# Fitting a helical minibinder to a fish protein

The target is a progesterone-induced-blocking factor 1-like protein from the fish Sinocyclocheilus, and the sequence here may be just one domain. Its binding site is a long, mostly helical surface where nonpolar side chains lie among charged ones. The binder has 66 residues and meets it with two helices joined by a loop.

Target sequence: KQQVLRKQEMDTIMLRQKQLEETNRQLCDRAGDLRRSLRDLELSEEKYAELKELPEDKLTIPEYVAIRFYEVVTPLRALVTELQVKKSNLNEDLDSHRNQIRSLME

Starting binder: MDDEEAFREFMEKFKKLKKLVKELKEISEEFDFYDLDEELEEALKLLDRFMDEDYKKFKRRRRKRK

Predicted starting complex, target first:
């Protein structure tokens, strides 16, 4: 009975480890995709400030969409930075779980 | 690239960004990244608002005909 409980505990920990590894992989993939989608701004900060002063009806469609993309990229890049912090924390959790599994296997 | 193609490509970029942020929100909710849930939700609201506003403005500009 004690052996069955220890095996059940180990199975639970190993399942948690697989879940954390999959979560970390998904986080890395999606954050990487987001980062790459935000990489190429068409406008510099200077050009953005210049175009933003114009009335919207004076902007061409390409200028208008470039402004909108610039305005979205800034908060989304901040989000990518925060996701990298969460990835680091998850890596620490994964290390803790690996050590726990190693201890149970002796 | 003409105006309709530029706008269509822009909308596809925003749809892709929205999908990525939505997938990240699902990961965040599953693992209780509480401090990210609010930021991810605000990012989704921003993307939705911009897409709706930009679609309306594109339709207005076509009617004006400069």
């Amino acid at each position: 009975k004690q052996q069955v409980l220890r095996k059940q505990e180990m199975d639970t920990i190993m399942l948690r480890q697989k879940q954390l590894e999959e979560t970390n992989r998904q986080l890395c993939d999606r954050a990487g995709d987001l980062r790459r989608s935000l990489r190429d701004l068409e406008l510099s900060e200077e050009k953005y400030a210049e175009l933003k002063e114009l009335p919207e009806d004076k902007l061409t469609i390409p200028e208008y969409v470039a402004i909108r993309f610039y305005e979205v990229v800034t908060p989304l890049r901040a989000l990518v930075t925060e996701l990298q912090v969460k990835k680091s924390n998850l890596n620490e959790d994964l290390d803790s779980h690996r050590n726990q599994i190693r201890s149970l296997m002796e | 690239m003409d105006d309709e193609e530029a706008f269509r490509e822009f909308m596809e970029k925003f749809k892709k960004l929205k999908k990525l942020v939505k997938e990240l929100k699902e990961i965040s909710e599953e693992f209780d990244f509480y401090d990210l849930d609010e930021e991810l939700e605000e990012a989704l609201k921003l993307l939705d608002r911009f897409m709706d506003e930009d679609y309306k403005k594109f339709k207005r500009r076509r009617r004006k005909r400069k």

All structures and binding effects here come from evaluating computer models of the interface, not from measurement. Each candidate is built on the best design so far and compared with it, and every replacement is in the binder.

## 1. Position 47

What does Leu47Trp do in the second helix? It is predicted to bind far worse. Leu47 rests against target Val72, whereas the tryptophan version has no reliable placement on the target. The large ring may not fit, but there are no dependable contacts to confirm that.

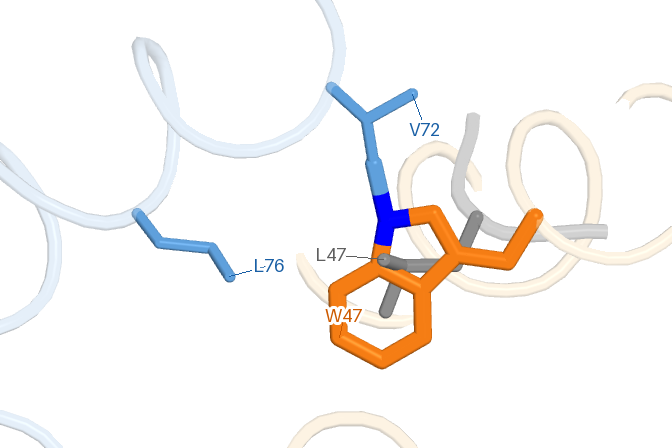
Leu47Trp near target Val72 and Leu76, with the old side chain gray, the new one orange and target residues blue. Each close-up shows one of several predicted models, with close polar atoms joined by dashes; some don't hold up in repeat predictions, and the text doesn't count them.

## 2. Position 53

How does Glu53Ile fare? The modelled interaction gets much weaker. Glu53 forms a salt bridge with target Arg68, which isoleucine cannot do. The whole complex becomes uncertain, however, so we cannot blame that bridge alone.

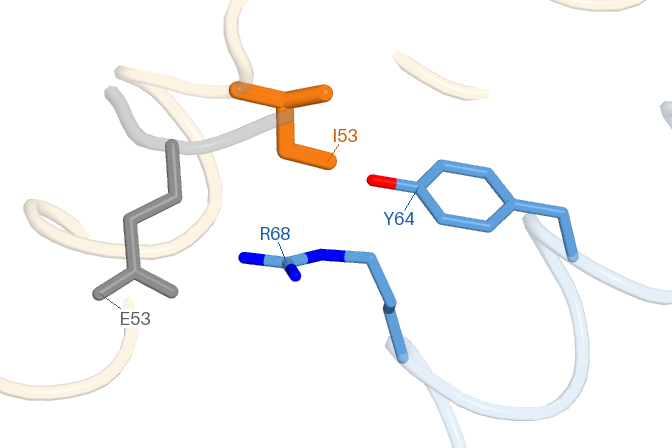
Glu53Ile beside target Tyr64 and Arg68.

## 3. Position 35

What follows from Asp35Val? It is predicted to weaken binding. Asp35, early in the second helix, pairs with the positive charge of target Lys86, which valine only grazes. Binder Ile27 gains contact with target Leu27, but that apparently does not repay the lost charge pair.

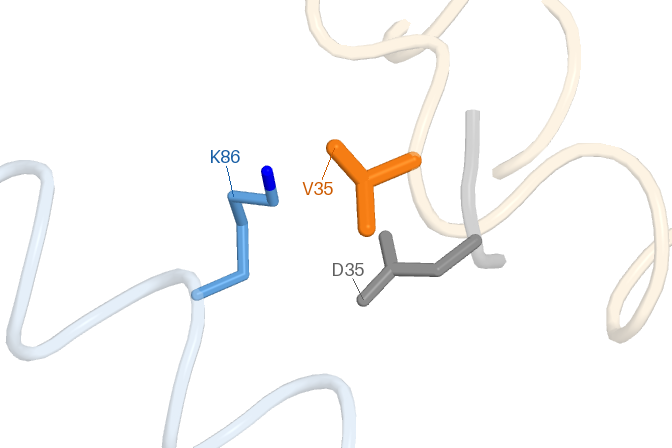
Asp35Val next to target Lys86.

## 4. Position 53 again

And Glu53Phe? Predicted binding is essentially unchanged, and the starting design stays. Phenylalanine gives up the bridge to target Arg68 and finds no lasting partner, while contacts along the binder's first helix reshuffle. The bridge thus looks dispensable. Isoleucine may have fared differently because its branching near the backbone suits a helix less well.

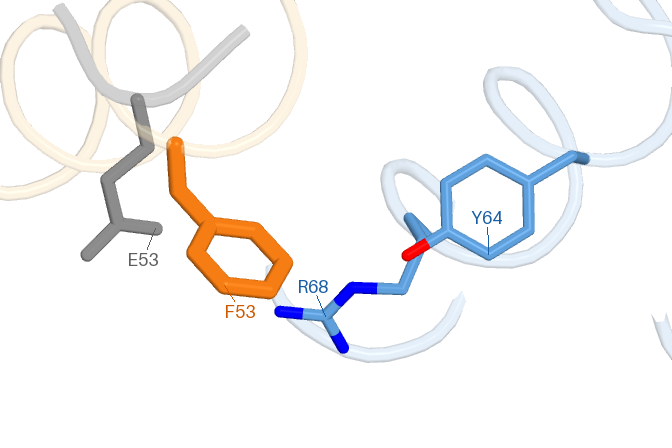
Glu53Phe with target Tyr64 and Arg68.

## 5. Positions 27, 31 and 46

What happens with Ile27Met/Phe31Lys/Leu46Tyr? This candidate scores below the best design so far. Met27 keeps target Gln26 and adds Leu27. Lys31 hydrogen-bonds to target Thr23 but loses the phenylalanine's contact with target Leu20. Tyr46 leaves target Val72 for Pro75 and a hydrogen bond to the Glu71 backbone, and binder Leu47 loses Val72 too. New hydrogen bonds do not guarantee a gain, though no single replacement can be blamed.

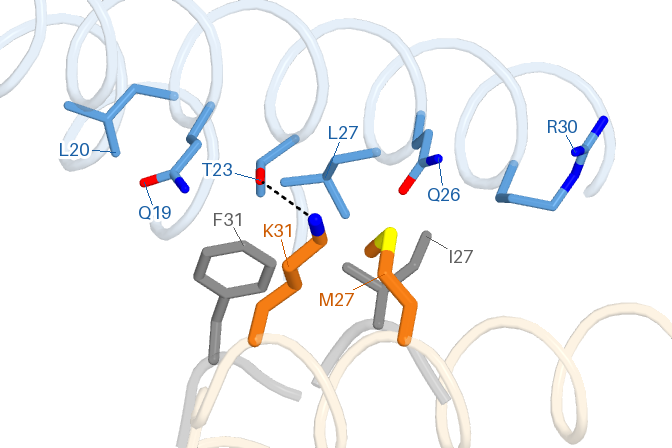
Ile27Met/Phe31Lys near target Leu20, Thr23, Gln26 and Leu27.

## 6. Positions 3, 17 and 20

How does the first helix take Asp3Leu/Leu17Phe/Leu20Val? The result is expected to be a much weaker binder. Originally, Asp3 touches target Ile61, Leu17 meets target Leu38 and Leu76, and Leu20 lies on target Asp33 and Leu34. The candidate has no trustworthy binding arrangement. Enlarging one leucine while shrinking another may spoil the fit, but the cause is unresolved.

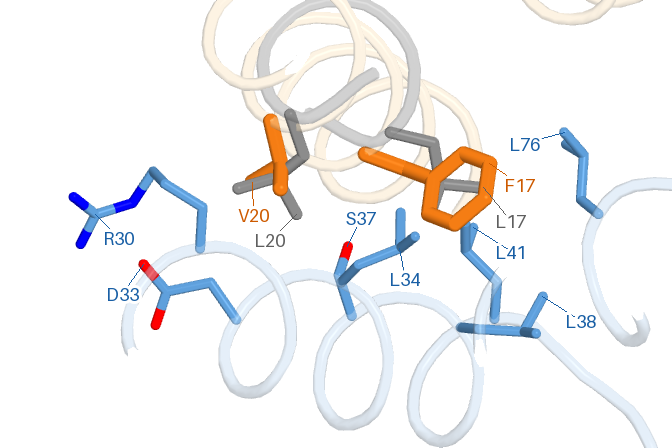
Leu17Phe/Leu20Val among target Asp33, Leu34, Leu38 and Leu76.

## 7. Position 31

What does Phe31Gln do by itself? It is predicted to bind better and becomes the best design so far. At the end of the first helix, phenylalanine lies against target Leu20 and Thr23. Glutamine stays against Thr23 and adds a hydrogen bond, suggesting that a neutral polar group suits this edge, even though binder Leu47 slips off target Val72. Lysine also bonded to Thr23 in candidate 5, but its charge and companion replacements prevent a clean comparison.

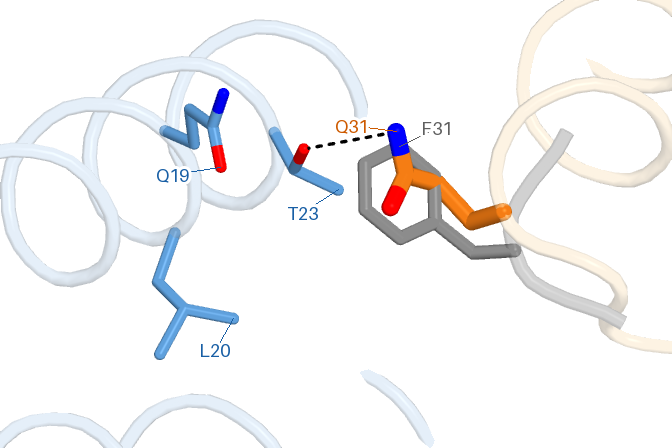
Phe31Gln beside target Gln19, Leu20 and Thr23.

## 8. Positions 10, 14 and 20

Where does Phe10Ile/Phe14Met/Leu20Trp lead? It scores far below the best design so far. Of the target residues under Phe10, namely Val65, Arg68 and Phe69, isoleucine keeps only Val65. Met14 retains target Phe69 and Val72, while Trp20 moves from target Asp33 and Leu34 to Arg30. The second helix also loses contacts, so the combination seems to disturb the overall seating.

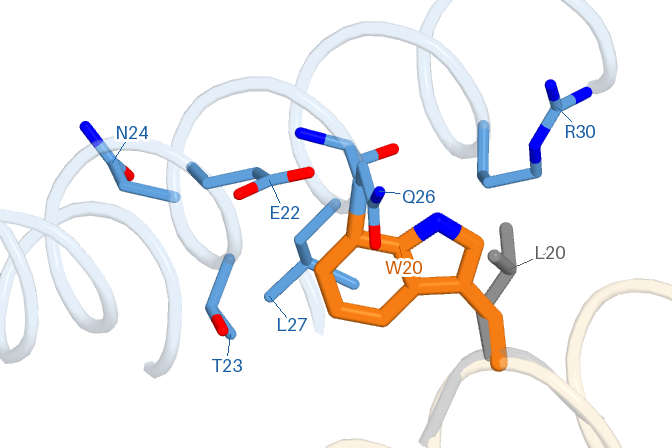
Leu20Trp near target Gln26, Leu27 and Arg30, with the old binder laid onto the new pose.

## 9. Position 24

What comes of Leu24Tyr? It is predicted to weaken binding sharply. Leu24, in the first helix, touches both target Arg30 and Leu83. With tyrosine, no convincing complex emerges. Crowding by the longer, rigid side chain is plausible, but remains a guess.

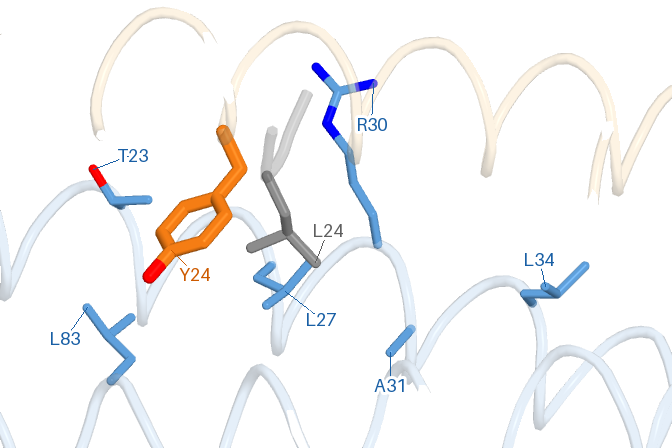
Leu24Tyr near target Arg30, Leu34 and Leu83.

## 10. Positions 17, 20 and 50

How about Leu17Met/Leu20Gln/Phe50Leu? The modelled interaction gets weaker. Met17 trades target Leu38 and Leu76 for Phe69. Gln20 keeps the leucine's contacts and adds hydrogen bonds to target Ser37 and the Asp33 backbone. Leu50 holds target Arg68 and Val72 but loses Glu71. Lost packing may outweigh the new bonds, although the three effects cannot be separated here.

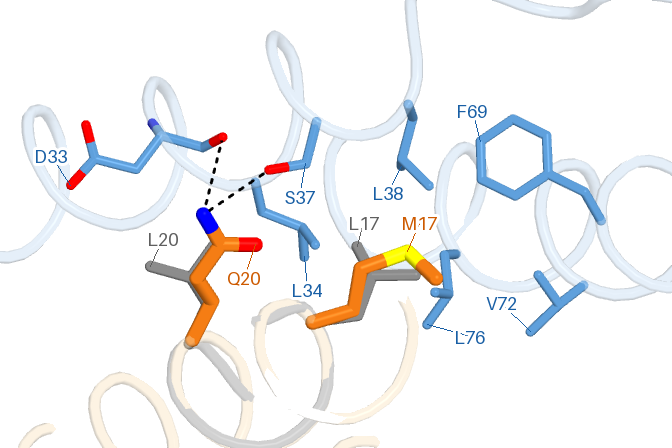
Leu17Met/Leu20Gln with target Asp33, Ser37, Leu38, Phe69 and Leu76.

## 11. Position 13

What is the effect of Lys13Gln? This candidate is expected to be a weaker binder. Lys13, in the first helix, only brushes target Glu42 and Phe69, while glutamine settles against target Leu41 and Phe69. Closer contact does not explain the decline. Lysine may supply a longer-range attraction to Glu42 that a neutral amide lacks.

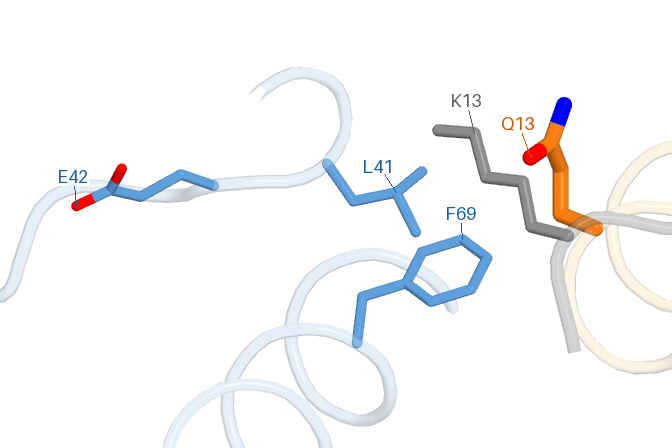
Lys13Gln near target Leu41, Glu42 and Phe69.

## 12. Positions 36, 50 and 53

How does the second helix respond to Leu36Phe/Phe50Val/Glu53Asn? It is predicted to bind much worse. Phe36 adds target Leu79 and Glu82 to the leucine's partners, Leu83 and Lys86. Val50, however, loses target Glu71 and Val72, and Asn53 makes no persistent contact. Binder Asp54 also stops packing against target Arg68. Extra coverage at one end apparently cannot offset a thinner middle.

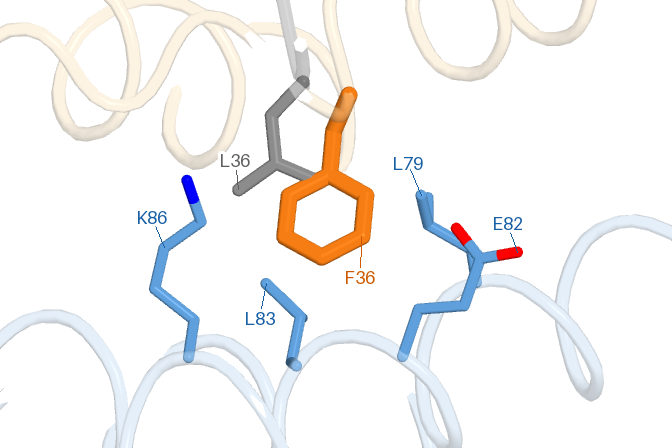
Leu36Phe against target Leu79, Glu82, Leu83 and Lys86.

## 13. Position 57

What does Lys57Phe bring? It is predicted to strengthen binding and is carried forward alongside Gln31. Late in the second helix, lysine lies against target Glu56 and Tyr64 and forms a salt bridge with Glu56. Phenylalanine gives up the bridge, keeps both neighbours and reaches target Ile61. A surface salt bridge competes with water, so covering this partly nonpolar patch with a ring may be worth more.

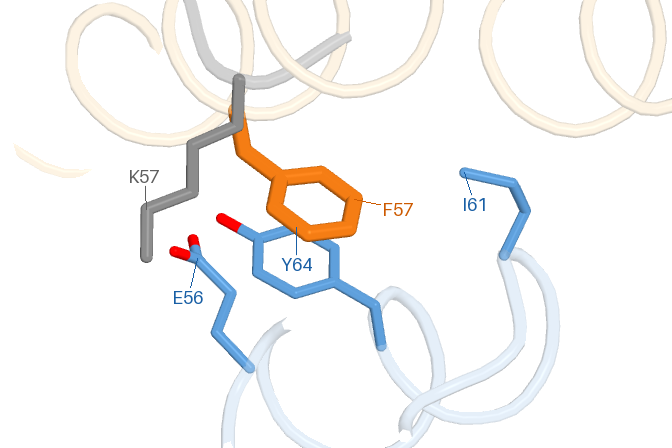
Lys57Phe beside target Glu56, Ile61 and Tyr64.

## 14. Position 6

What happens with Ala6Glu, early in the first helix? It scores below the best design so far. Alanine lightly touches target Ile61, and glutamate touches target Pro62 just as lightly, while binder Leu46 loses target Val72. These contacts explain little, though a charge without a partner may be unwelcome beside nonpolar residues.

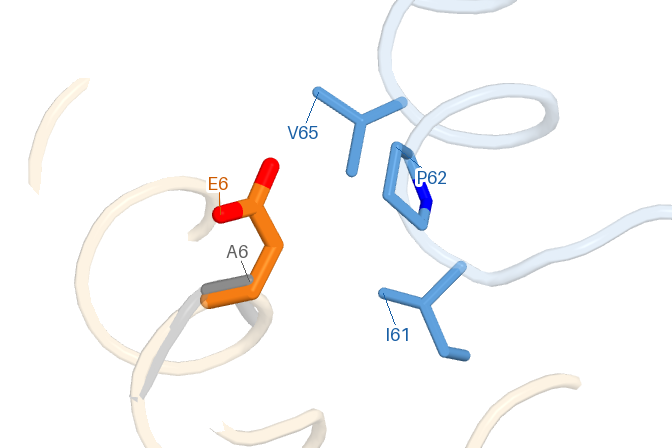
Ala6Glu near target Ile61, Pro62 and Val65.

## 15. Positions 14, 57 and 64

How does Phe14Leu/Phe57His/Lys64Arg compare? The modelled interaction gets stronger, and all three replacements are kept. Leu14 retains target Val72 but releases Phe69. His57 keeps a ring against target Glu56 and Tyr64, and as it leaves Ile61, binder Phe58 picks up that contact. Arg64 forms a salt bridge with target Asp57, which lysine hardly reached, while binder Arg60 loses its bridge to target Glu56. The new charge pair may help, but the credit belongs to the set.

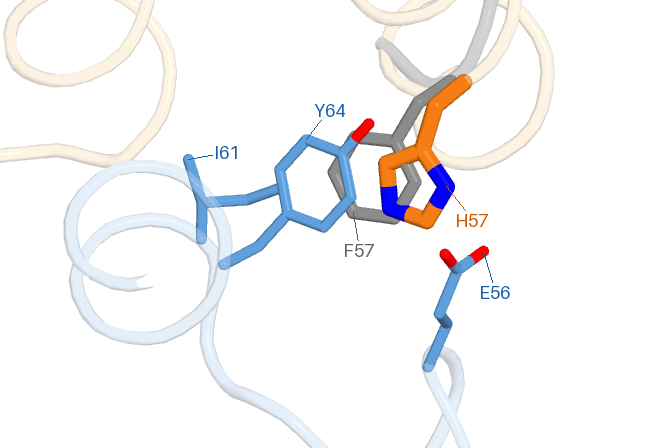
Phe57His with target Glu56, Ile61 and Tyr64.

## 16. Position 50

What does Phe50Leu do alone? It is predicted to bind worse. Phenylalanine spans target Arg68, Glu71 and Val72, and leucine again misses Glu71. Elsewhere, binder Lys13 loses target Phe69 and binder Leu46 loses target Val72. This isolated replacement suggests that the broad ring helps seat both helices, consistent with candidates 10 and 12.

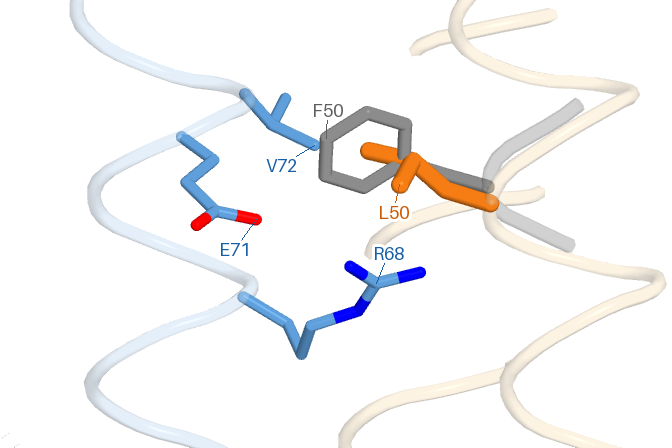
Phe50Leu against target Arg68, Glu71 and Val72.

## 17. Position 7

What about Phe7Ala? It is expected to be a far weaker binder. Phe7 only skims target Ile61 and Val65, and alanine skims Ile61 and Pro62. Binder Asp3 gains contacts, but farther along the first helix, Phe10, Lys13 and Leu17 lose target Arg68, Phe69 and Leu38, respectively. The ring probably helps position that helix, so sparse direct contact need not make a residue expendable.

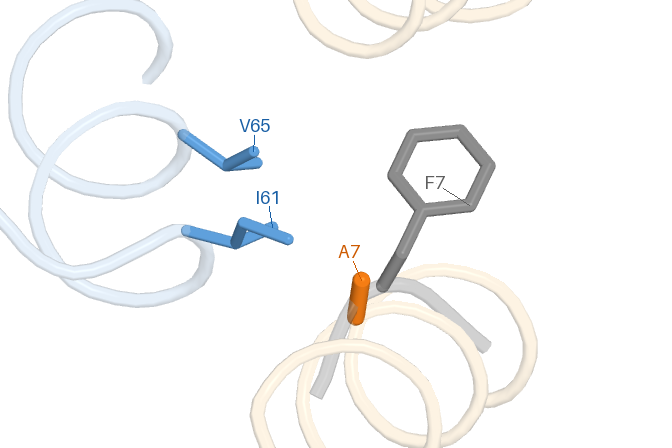
Phe7Ala near target Ile61 and Val65.

## 18. Positions 50, 53 and 54

Where does Phe50Leu/Glu53Leu/Asp54Val leave the design? It scores below the best design so far, which stays in place. Leu50 keeps target Arg68 but exchanges Glu71 and Val72 for Phe69, and Leu53 makes only glancing contacts. Val54 rests on target Val65, giving up the aspartate's hydrogen bond to target Tyr64. Both salt bridges to Arg68 disappear. That may be costly, but Phe50Leu is already unfavourable alone, so the share due to the acids is unknown.

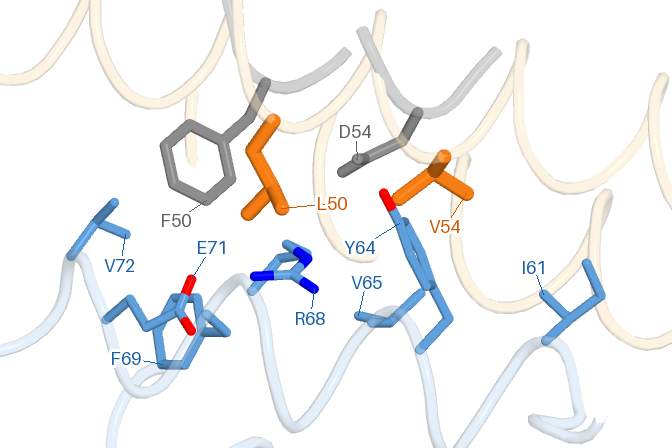
Phe50Leu/Asp54Val among target Tyr64, Val65, Arg68, Phe69 and Val72.

## The resulting design

The overall best is candidate 15, which differs from the start by Phe14Leu/Phe31Gln/Lys57His/Lys64Arg. It is predicted to bind far better than the starting design, and its interface is modelled with confidence.

Final binder: MDDEEAFREFMEKLKKLKKLVKELKEISEEQDFYDLDEELEEALKLLDRFMDEDYKHFKRRRRRRK

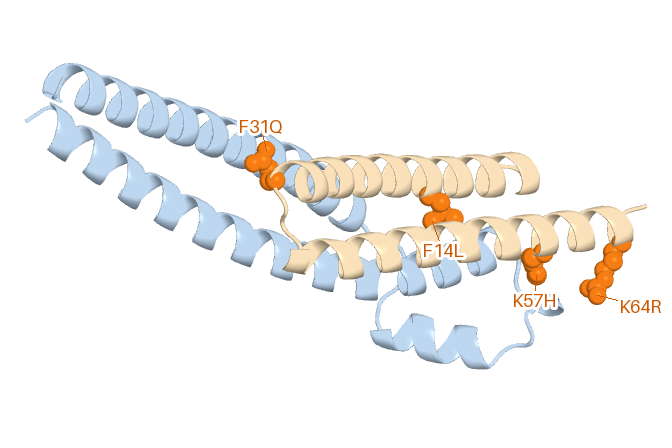
The whole final complex, with the target pale blue, the binder pale orange and side chains that differ from the start as orange spheres.

## What this target wants

The predictions favor a closely fitted nonpolar core. Binder Phe10 covers target Val65, Arg68 and Phe69, and Phe50 covers target Arg68, Glu71 and Val72, while Phe7 appears to support the first helix. Binder leucines 14, 46 and 47 gather around target Val72, and leucines 17, 20, 24, 36 and 40 continue the interface over the target's own leucines.

Around that core, they favor an acid at binder position 35 for target Lys86, a neutral amide at 31 for target Thr23, and a ring at 57 against target Tyr64. Lysine is preferred to glutamine at binder position 13. Binder Asp54 facing target Arg68 and binder Arg64 facing target Asp57 are reasonable to keep, although neither was tested alone. The salt bridge from binder position 53 seems optional, but isoleucine is poorly tolerated there.

The models argue against large aromatics at binder positions 24 and 47, smaller side chains at 7 and 50, and glutamate at 6. They also caution against valuing a new contact on its own, since several candidates gain one while losing their fit elsewhere.